Mutating a nanobody against bacterial ribosome-binding factor A

The target, ribosome-binding factor A: MKISERSQKLAHVIQSQLPALVDKFTTPNQVGFLTVSAVEVSGDLGVADIFVNTIGGPKDYIKYLAKIAPKLQHEIAKIVQTRRVCRFRFVENQAPAYVRKIQDKFED

The starting nanobody: EVQLVESGGGLVQPGGSLRLSCAASGRTISNFKIGWFRQAPGQEREFVALIRVSTGRTDYSDSAKGRFTISRDNAKNTVYLQMNSLKPEDTGVYFCAAQDDDYPGYIYWGQGTQVTVSS

Backbone model:
């Protein structure tokens, strides 16, 4: 089963462009040292699951990202030259091994 | 792949100063964001300072602003944190972290250097 080429292309654009946009509209005090490890766009282009982690950010950084998601969606829409893009859903994921080593201290 | 080695930690009295170094090897850090984070025992890691190496743009936590300065030396592939007016609250392990702006899914970490400000 293949993800559509359009969904894959949009996911790639989001993954490559979103970190700079977040850096533009936020500070490290709001989101910490943010990583985007993966983006998965639904086949109907309705939702993008954006897998993120942070180091040094507040516990509620996901809520902050969700609050500014419409602004981020607007900026991505401008980059891909369309009226709108899918809704962004930010998901905290398990970090790569070296980042996960630090986060294991917070498991409870 | 990048390796980071922190140095410059130690024991200092309140009001004292320390200069931390984060030496990078493996690749030049010209397109990286590099920051300092600290962790006291039983606490979550907190942001201290960040520099975008390409532009020199810096950001500081509220607790660091006015007392700490992050800087870079591109020739030495090294980032520094000058810490002045140290307080007991600054005690902790200071970690250097680096992220390549072209590959933002990975963060490289050093092993940390201990800073102790005794009252």
């Amino acid at each position: 089963m293949k993800i559509s080429e359009r969904s894959q292309k949009l996911a790639h654009v989001i993954q490559s462009q979103l970190p700079a946009l977040v850096d533009k509209f936020t500070t490290p005090n709001q989101v910490g040292f943010l990583t985007v490890s993966a983006v998965e766009v639904s086949g109907d282009l309705g939702v993008a699951d954006i897998f993120v982690n942070t180091i040094g950010g507040p516990k509620d950084y996901i809520k902050y990202l969700a609050k500014i998601a419409p602004k981020l969606q607007h900026e991505i829409a401008k980059i891909v030259q369309t009226r709108r893009v899918c809704r962004f859903r930010f998901v905290e994921n398990q970090a790569p091994a070296y980042v996960r080593k630090i986060q294991d201290k917070f498991e409870d | 792949e990048v390796q980071l080695v922190e140095s410059g930690g130690g024991l200092v009295q309140p009001g004292g100063s320390l200069r931390l170094s984060c030496a990078a090897s493996g690749r030049t850090i010209s397109n990286f964001k590099i920051g300092w984070f600290r962790q006291a025992p039983g606490q979550e890691r907190e942001f201290v300072a960040l520099i975008r190496v390409s532009t020199g743009r810096t950001d500081y936590s509220d607790s660091a602003k006015g007392r700490f300065t992050i800087s870079r030396d591109n020739a030495k592939n090294t980032v520094y944190l000058q810490m002045n007016s140290l307080k007991p609250e600054d005690t902790g392990v200071y970690f250097c972290a680096a992220q390549d702006d072209d590959y933002p899914g990975y963060i490289y970490w050093g092993q940390g250097t201990q800073v102790t400000v005794s009252s």

The site spanned a helical stretch of the target, including P19, D23 and P28, and strands carrying F33 to S37 and I55. At the start, binder residues K33, F37, L50, A97, Q99 and I107 surrounded target F33, while binder R52 formed a salt bridge with target D23. All structures and binding changes here were computed, not measured. Numbering is sequential along each chain, with no antibody scheme, and mutated positions are always the binder's.

1. The first step changed D to P at position 59 in CDR2 and A to V at position 98 in CDR3. D59 had rested against target P28, and A98 had grazed target F33. Predicted binding was weaker than for the starting design. No reliable pose emerged, so neither mutation could be singled out.

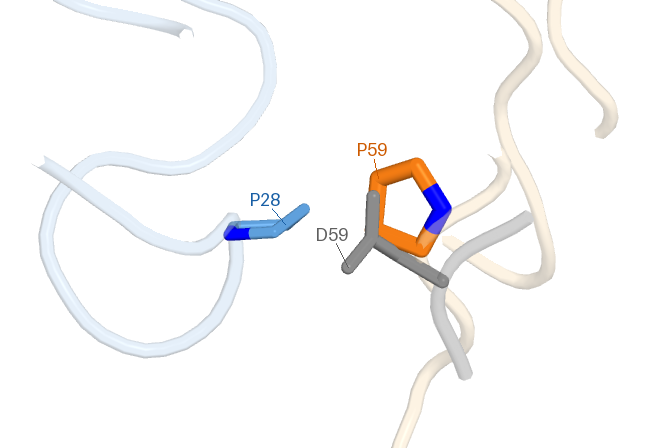
D to P at position 59 beside target P28, with the old side chain gray, the new one orange and the target's residues blue. These views use one predicted model apiece and draw its polar contacts as dashes; the discussion ignores those that don't recur across predictions.

2. Next came A to S at position 98, at the edge of target F33. According to the prediction, this variant bound about as well as the running best, and it was not kept. Serine made the same marginal contact, although the pose shifted and binder F47 reached target N29.

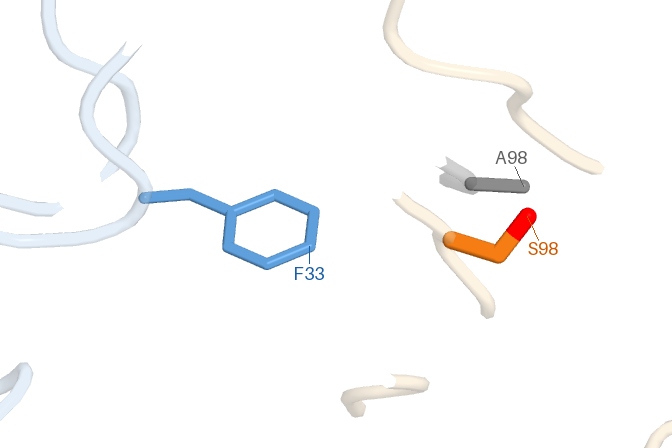
A to S at position 98, with target F33.

3. This step paired K to L at position 33 in CDR1 with R to Y at position 52 in CDR2. The lysine had touched target F33, and the arginine had paired with target D23. Engineered into the running best, the mutations greatly loosened predicted binding. The pose was uncertain, but disturbing two contact points at once may have been too much.

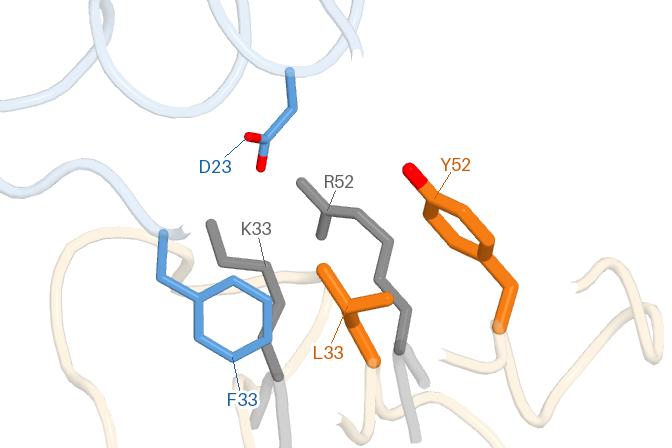
K to L at position 33 and R to Y at 52, with target D23 and F33.

4. The mutations were R to T at position 52, I to M at 107 and Y to F at 108. R52 had held target D23, I107 had lain against target F33 and T35, and Y108 had lacked a steady partner. Edited this way, the binder was expected to bind less strongly. No dependable pose showed why, though threonine could not have kept the salt bridge.

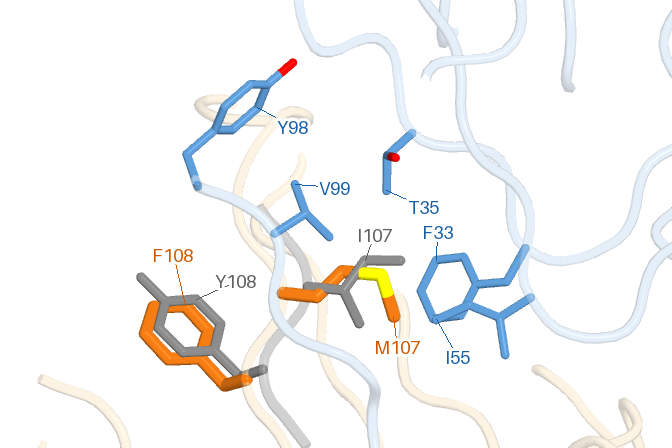
I to M at position 107 and Y to F at 108, with target F33, T35 and I55.

5. G to D at position 35 came with R to K at 57. G35 had made no lasting contact, and R57 had brushed target D23 and T26. The computed call was strongly unfavorable, with no settled pose. Position 35 lay between binder K33 and F37, both touching target F33, so aspartate may have put a charge into a crowded, greasy spot.

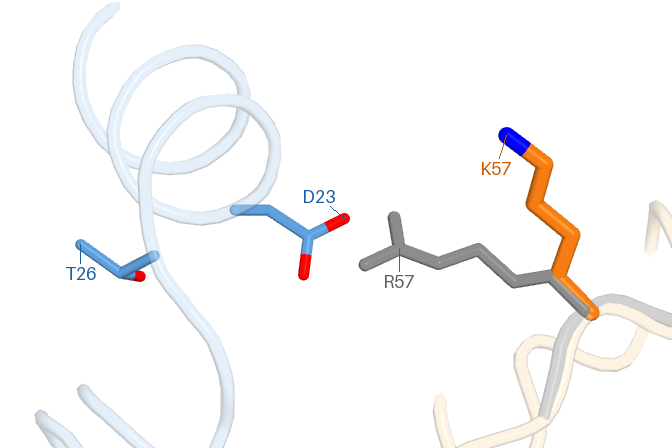
R to K at position 57, with the variant laid onto the earlier design's pose, near target D23 and T26.

6. The same glycine, without a steady contact of its own, was then mutated alone: G to K at position 35. Predicted binding fell far below that of the running best. The complex could not be placed reliably, but the result suggested that this position had little room for a large or charged side chain.

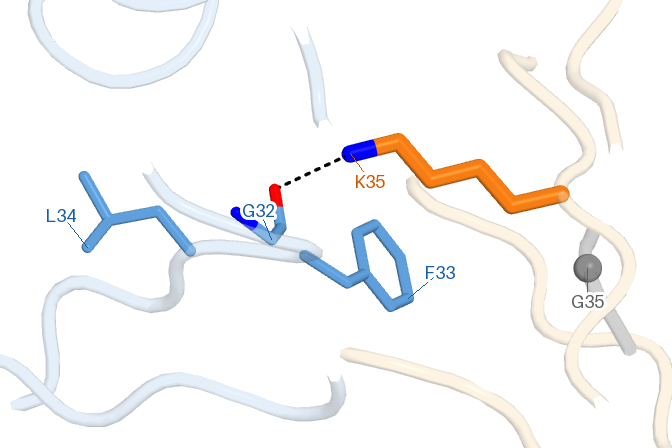
G to K at position 35, with target G32, F33 and L34.

7. R to F at position 52 and R to W at 57 replaced the arginine paired with target D23 and the one skimming D23 and T26. According to the prediction, the variant bound far worse. No clear pose resulted, though two bulky, uncharged rings were plausibly poor partners for an aspartate.

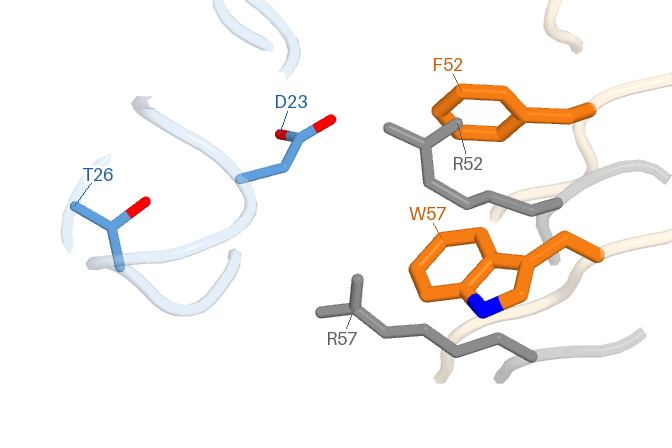
R to F at position 52 and R to W at 57, with target D23 and T26.

8. This step combined G to K at position 35, G to E at 105 and I to V at 107. G35 had no steady partner, G105 had skirted target T35 to S37, and I107 had met target F33 and T35. Together the mutations sharply loosened modelled binding and left the pose unresolved. K35 alone had been very costly, so little could be learned about the other two.

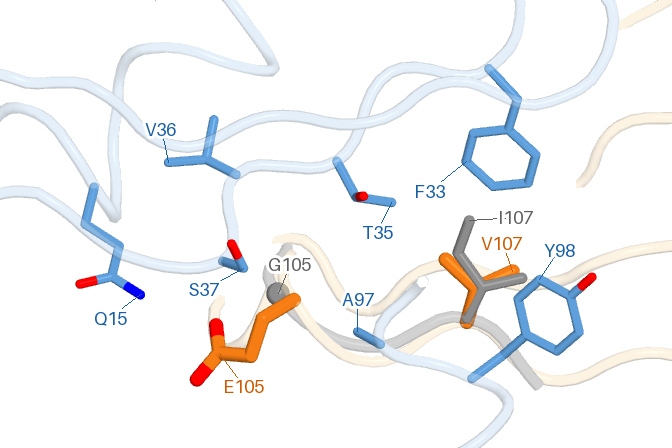
I to V at position 107 and G to E at 105, with target F33, T35, V36 and S37.

9. T to I at position 58 in CDR2 and Y to F at 106 in CDR3 changed two residues without consistent target contacts. With these mutations, the binder was predicted to bind more strongly, and it became the running best. Neither new residue engaged the target, but the pose shifted. Binder R57 gained a hydrogen bond to the target T26 backbone and binder G105 a backbone-to-backbone bond with target V36, while binder F37 left target G56. The benefit was probably indirect, through how the loops sat.

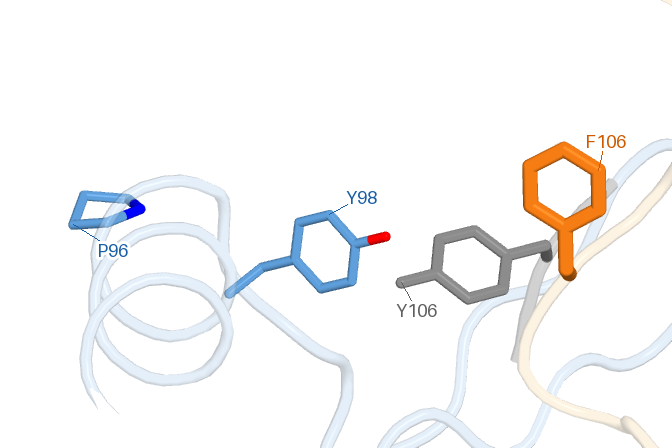
Y to F at position 106, with target P96 and Y98.

10. Next were R to Y at position 52, R to N at 57 and P to W at 104. On the target, R52 had paired with D23, R57 had bonded to the D23 and T26 backbone, and P104 had touched P19 and bonded to the V36 backbone. The computed call was neutral, and the running best stayed. Y52 hydrogen-bonded to D23, and W104 spread over target P19, V22, D23, L34 and V36. However, N57 made no steady contact and binder G105 lost its bond, so gains and losses may have cancelled.

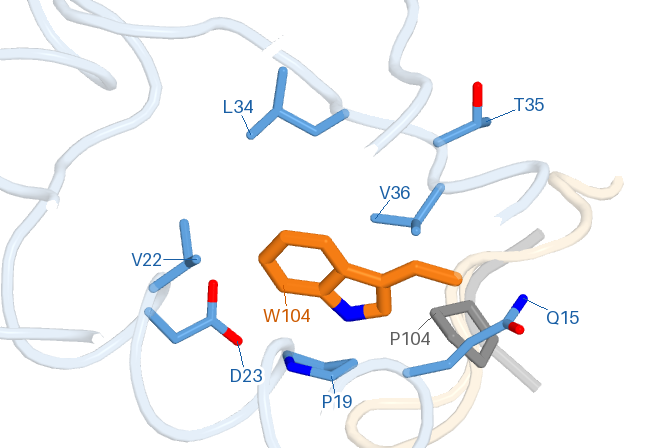
P to W at position 104, with target P19, V22, D23, L34 and V36.

11. This step made R to W at position 57, A to G at 98 and Q to L at 99. R57 had bonded to the target backbone, A98 had grazed target F33, and Q99 had leaned on F33 while hydrogen-bonding to the target L34 backbone. Predicted binding was lower than for the running best. In a shifted pose, W57 lay against target D23 and K24, L99 met F33 and T35, and binder Y60 lost its bond to target N29. Trading hydrogen bonds for nonpolar contact probably hurt, even though binder K33 picked up the L34 backbone.

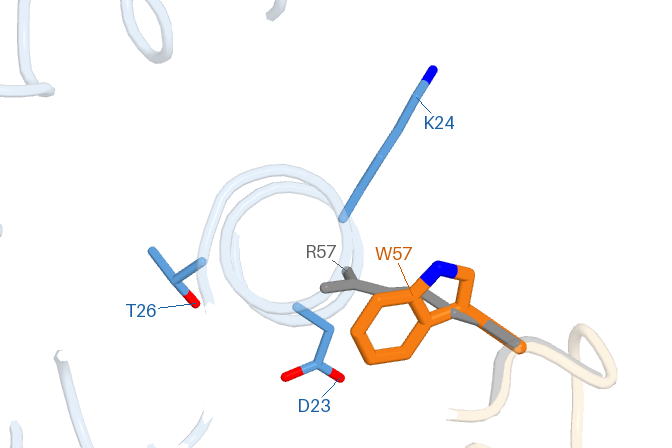
R to W at position 57, with the old binder laid onto the new pose, near target D23, K24 and T26.

12. Three CDR2 mutations followed: R to H at position 52, V to S at 53 and T to D at 55. Only R52 had made steady contact, through its salt bridge with target D23. According to the prediction, the variant bound better, and it became the running best. H52 hydrogen-bonded to both the side chain and backbone of D23, while S53 and the unchanged binder S54 bonded to D23 through their own backbones and side chains. This network apparently outweighed both the lost salt bridge and the like charge that D55 brought near D23.

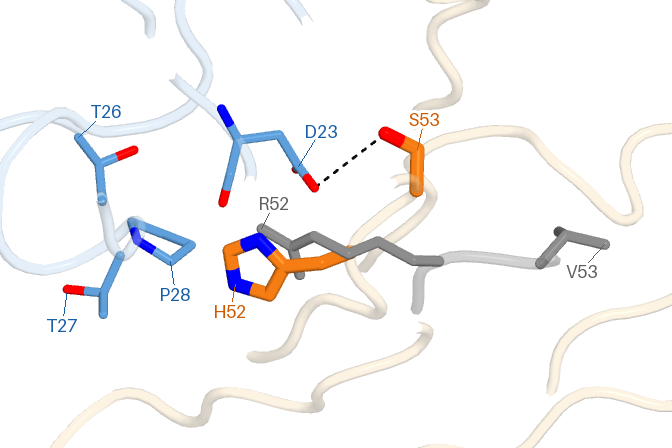
R to H at position 52 and V to S at 53, with target D23 and T26 to P28.

13. Q to I at position 99 replaced the glutamine that touched target F33 and bonded to the target L34 backbone. Engineered into the running best, it greatly loosened predicted binding. Isoleucine contacted target F33 and T35, but its side chain could not hydrogen-bond, and binder H52 and S53 each lost a bond to target D23. Together with the leucine in step 11, this suggested that the glutamine amide helped position the whole interface.

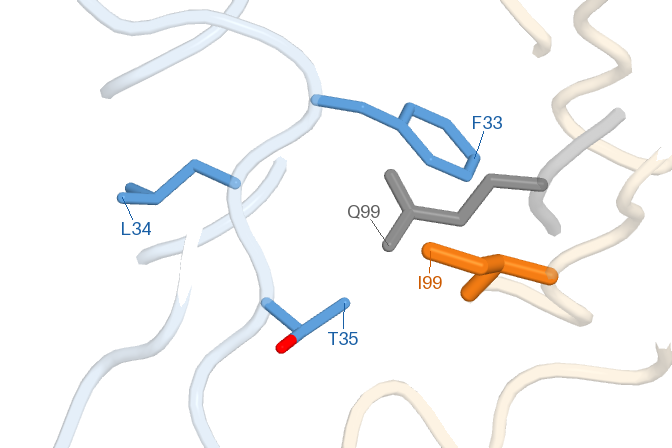
Q to I at position 99, with target F33, L34 and T35.

14. The mutations were S to K at position 54, R to D at 57 and P to V at 104. On the target, S54 had bonded to D23, R57 had bonded to the backbone of D23, K24 and T26, and P104 had sat against P19 and V36. So edited, the binder was expected to bind far less strongly. There was no trustworthy pose, but aspartate was unlikely to replace arginine as a donor to backbone carbonyls.

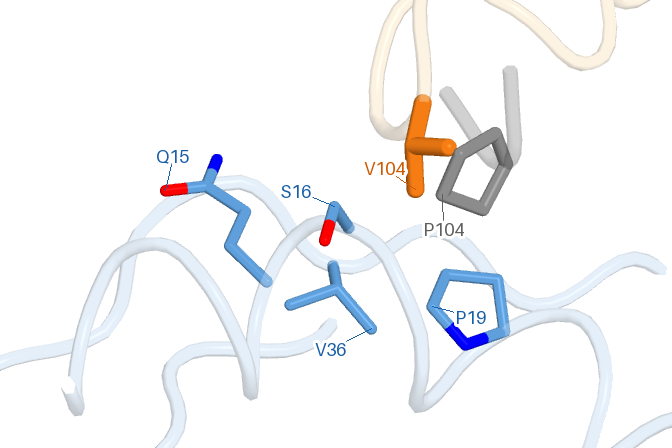
P to V at position 104, with target Q15, S16, P19 and V36.

15. H to F at position 52 and S to N at 53 altered two hydrogen-bond partners of target D23. The computed call was strongly unfavorable. F52 rested on target D23 and P28 without bonding, N53 found no steady partner, and binder S54 lost its hold on D23. Collapse of the polar network was the likely cause.

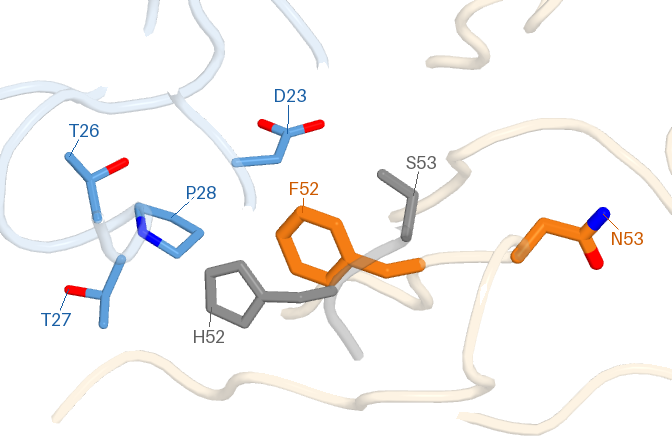
H to F at position 52 and S to N at 53, with target D23 and T26 to P28.

16. D to L at position 101 changed a CDR3 residue that had only brushed target P19 and A20. Predicted binding was higher than for the running best, and the mutation was carried forward. Leucine settled against target P19 and D23. It probably helped both by covering the helix with nonpolar surface and by removing a negative charge near D23.

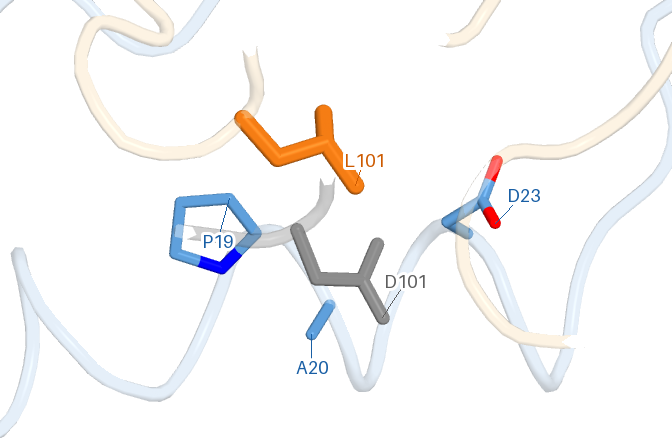
D to L at position 101, with target P19, A20 and D23.

17. This step combined R to L at position 57, G to S at 105 and F to V at 106. R57 had bonded to the target backbone at D23, K24 and T26, G105 had bonded to target V36, and F106 had lightly touched target T35. According to the prediction, the variant bound far worse. S105 kept the backbone bond and reached target S37, but L57 and V106 made no steady contact. Losing the arginine's bonds was a plausible cause, though it was not tested alone.

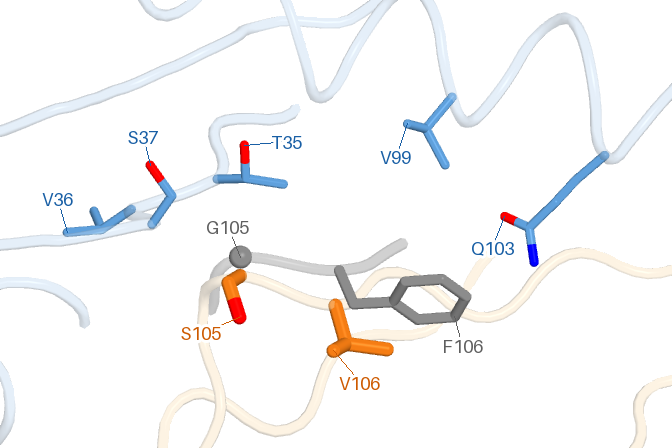
G to S at position 105 and F to V at 106, with target T35, V36 and S37.

18. H to S at position 52 and S to D at 54 replaced two residues hydrogen-bonded to target D23. In the running best, these mutations sharply loosened modelled binding. S52 hardly reached D23, D54 had no stable contact, and binder S53 lost its backbone bond to D23. Serine was probably too short, and the new aspartate may have been repelled.

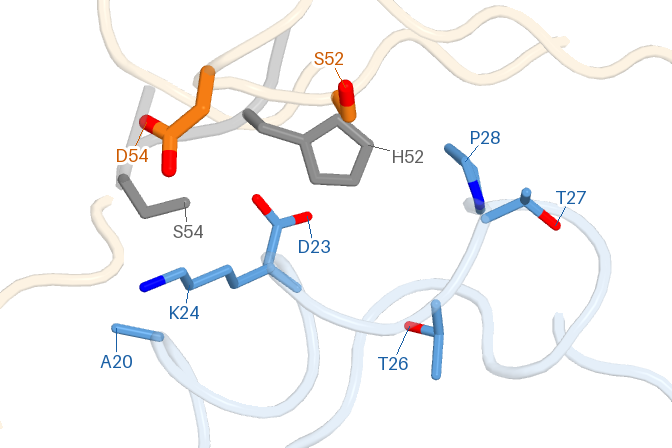
H to S at position 52 and S to D at 54, with target A20, D23, K24 and T26.

19. K to V at position 33 replaced a lysine that touched target F33 and by now also formed a salt bridge with target D23. The edited binder was expected to bind about as strongly, so the running best stayed. Valine kept the F33 contact without the bridge, suggesting that this charge pair added little.

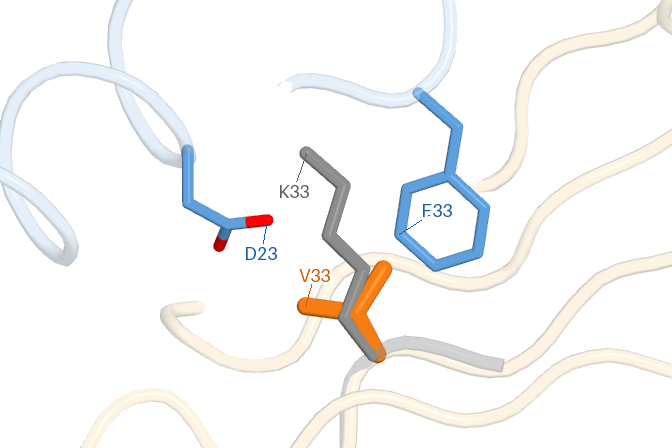
K to V at position 33, with target D23 and F33.

The best design overall came from step 16 and was predicted to bind far better than the start, with a confidently modelled interface. It carried R to H at position 52, V to S at 53, T to D at 55, T to I at 58, D to L at 101 and Y to F at 106.

Its sequence: EVQLVESGGGLVQPGGSLRLSCAASGRTISNFKIGWFRQAPGQEREFVALIHSSDGRIDYSDSAKGRFTISRDNAKNTVYLQMNSLKPEDTGVYFCAAQDLDYPGFIYWGQGTQVTVSS

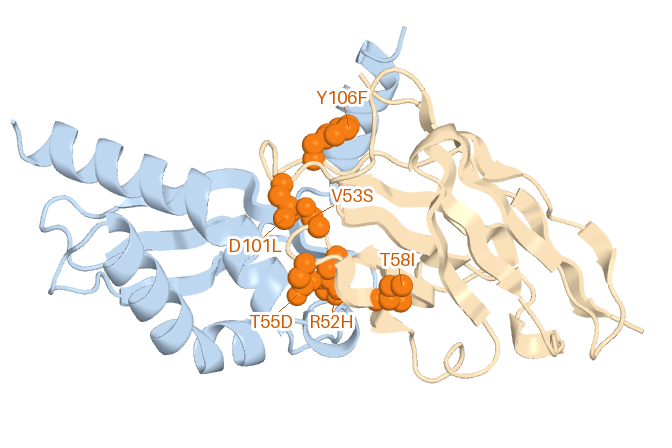
The whole final complex, with the target pale blue, the binder pale orange and the side chains that differ from the start as orange spheres.

The predictions favored a binder that enclosed target F33 in a largely nonpolar patch, including binder F37, L50, A97 and I107, and covered target P19 with L101 and P104. Around target D23 they favored hydrogen-bond donors: histidine at 52 and small serines at 53 and 54. They also favored bonds to the target backbone from arginine at 57, glutamine at 99 and the main chain at 104 and 105. I58 and F106 helped as a pair, apparently indirectly, while position 33 accepted lysine or valine.

The clearest things to avoid, on these predictions, were lysine in place of G35 and isoleucine in place of Q99. Combined mutations also argued against phenylalanine or a short side chain at 52, a charge at 54 and a hydrophobic residue at 57.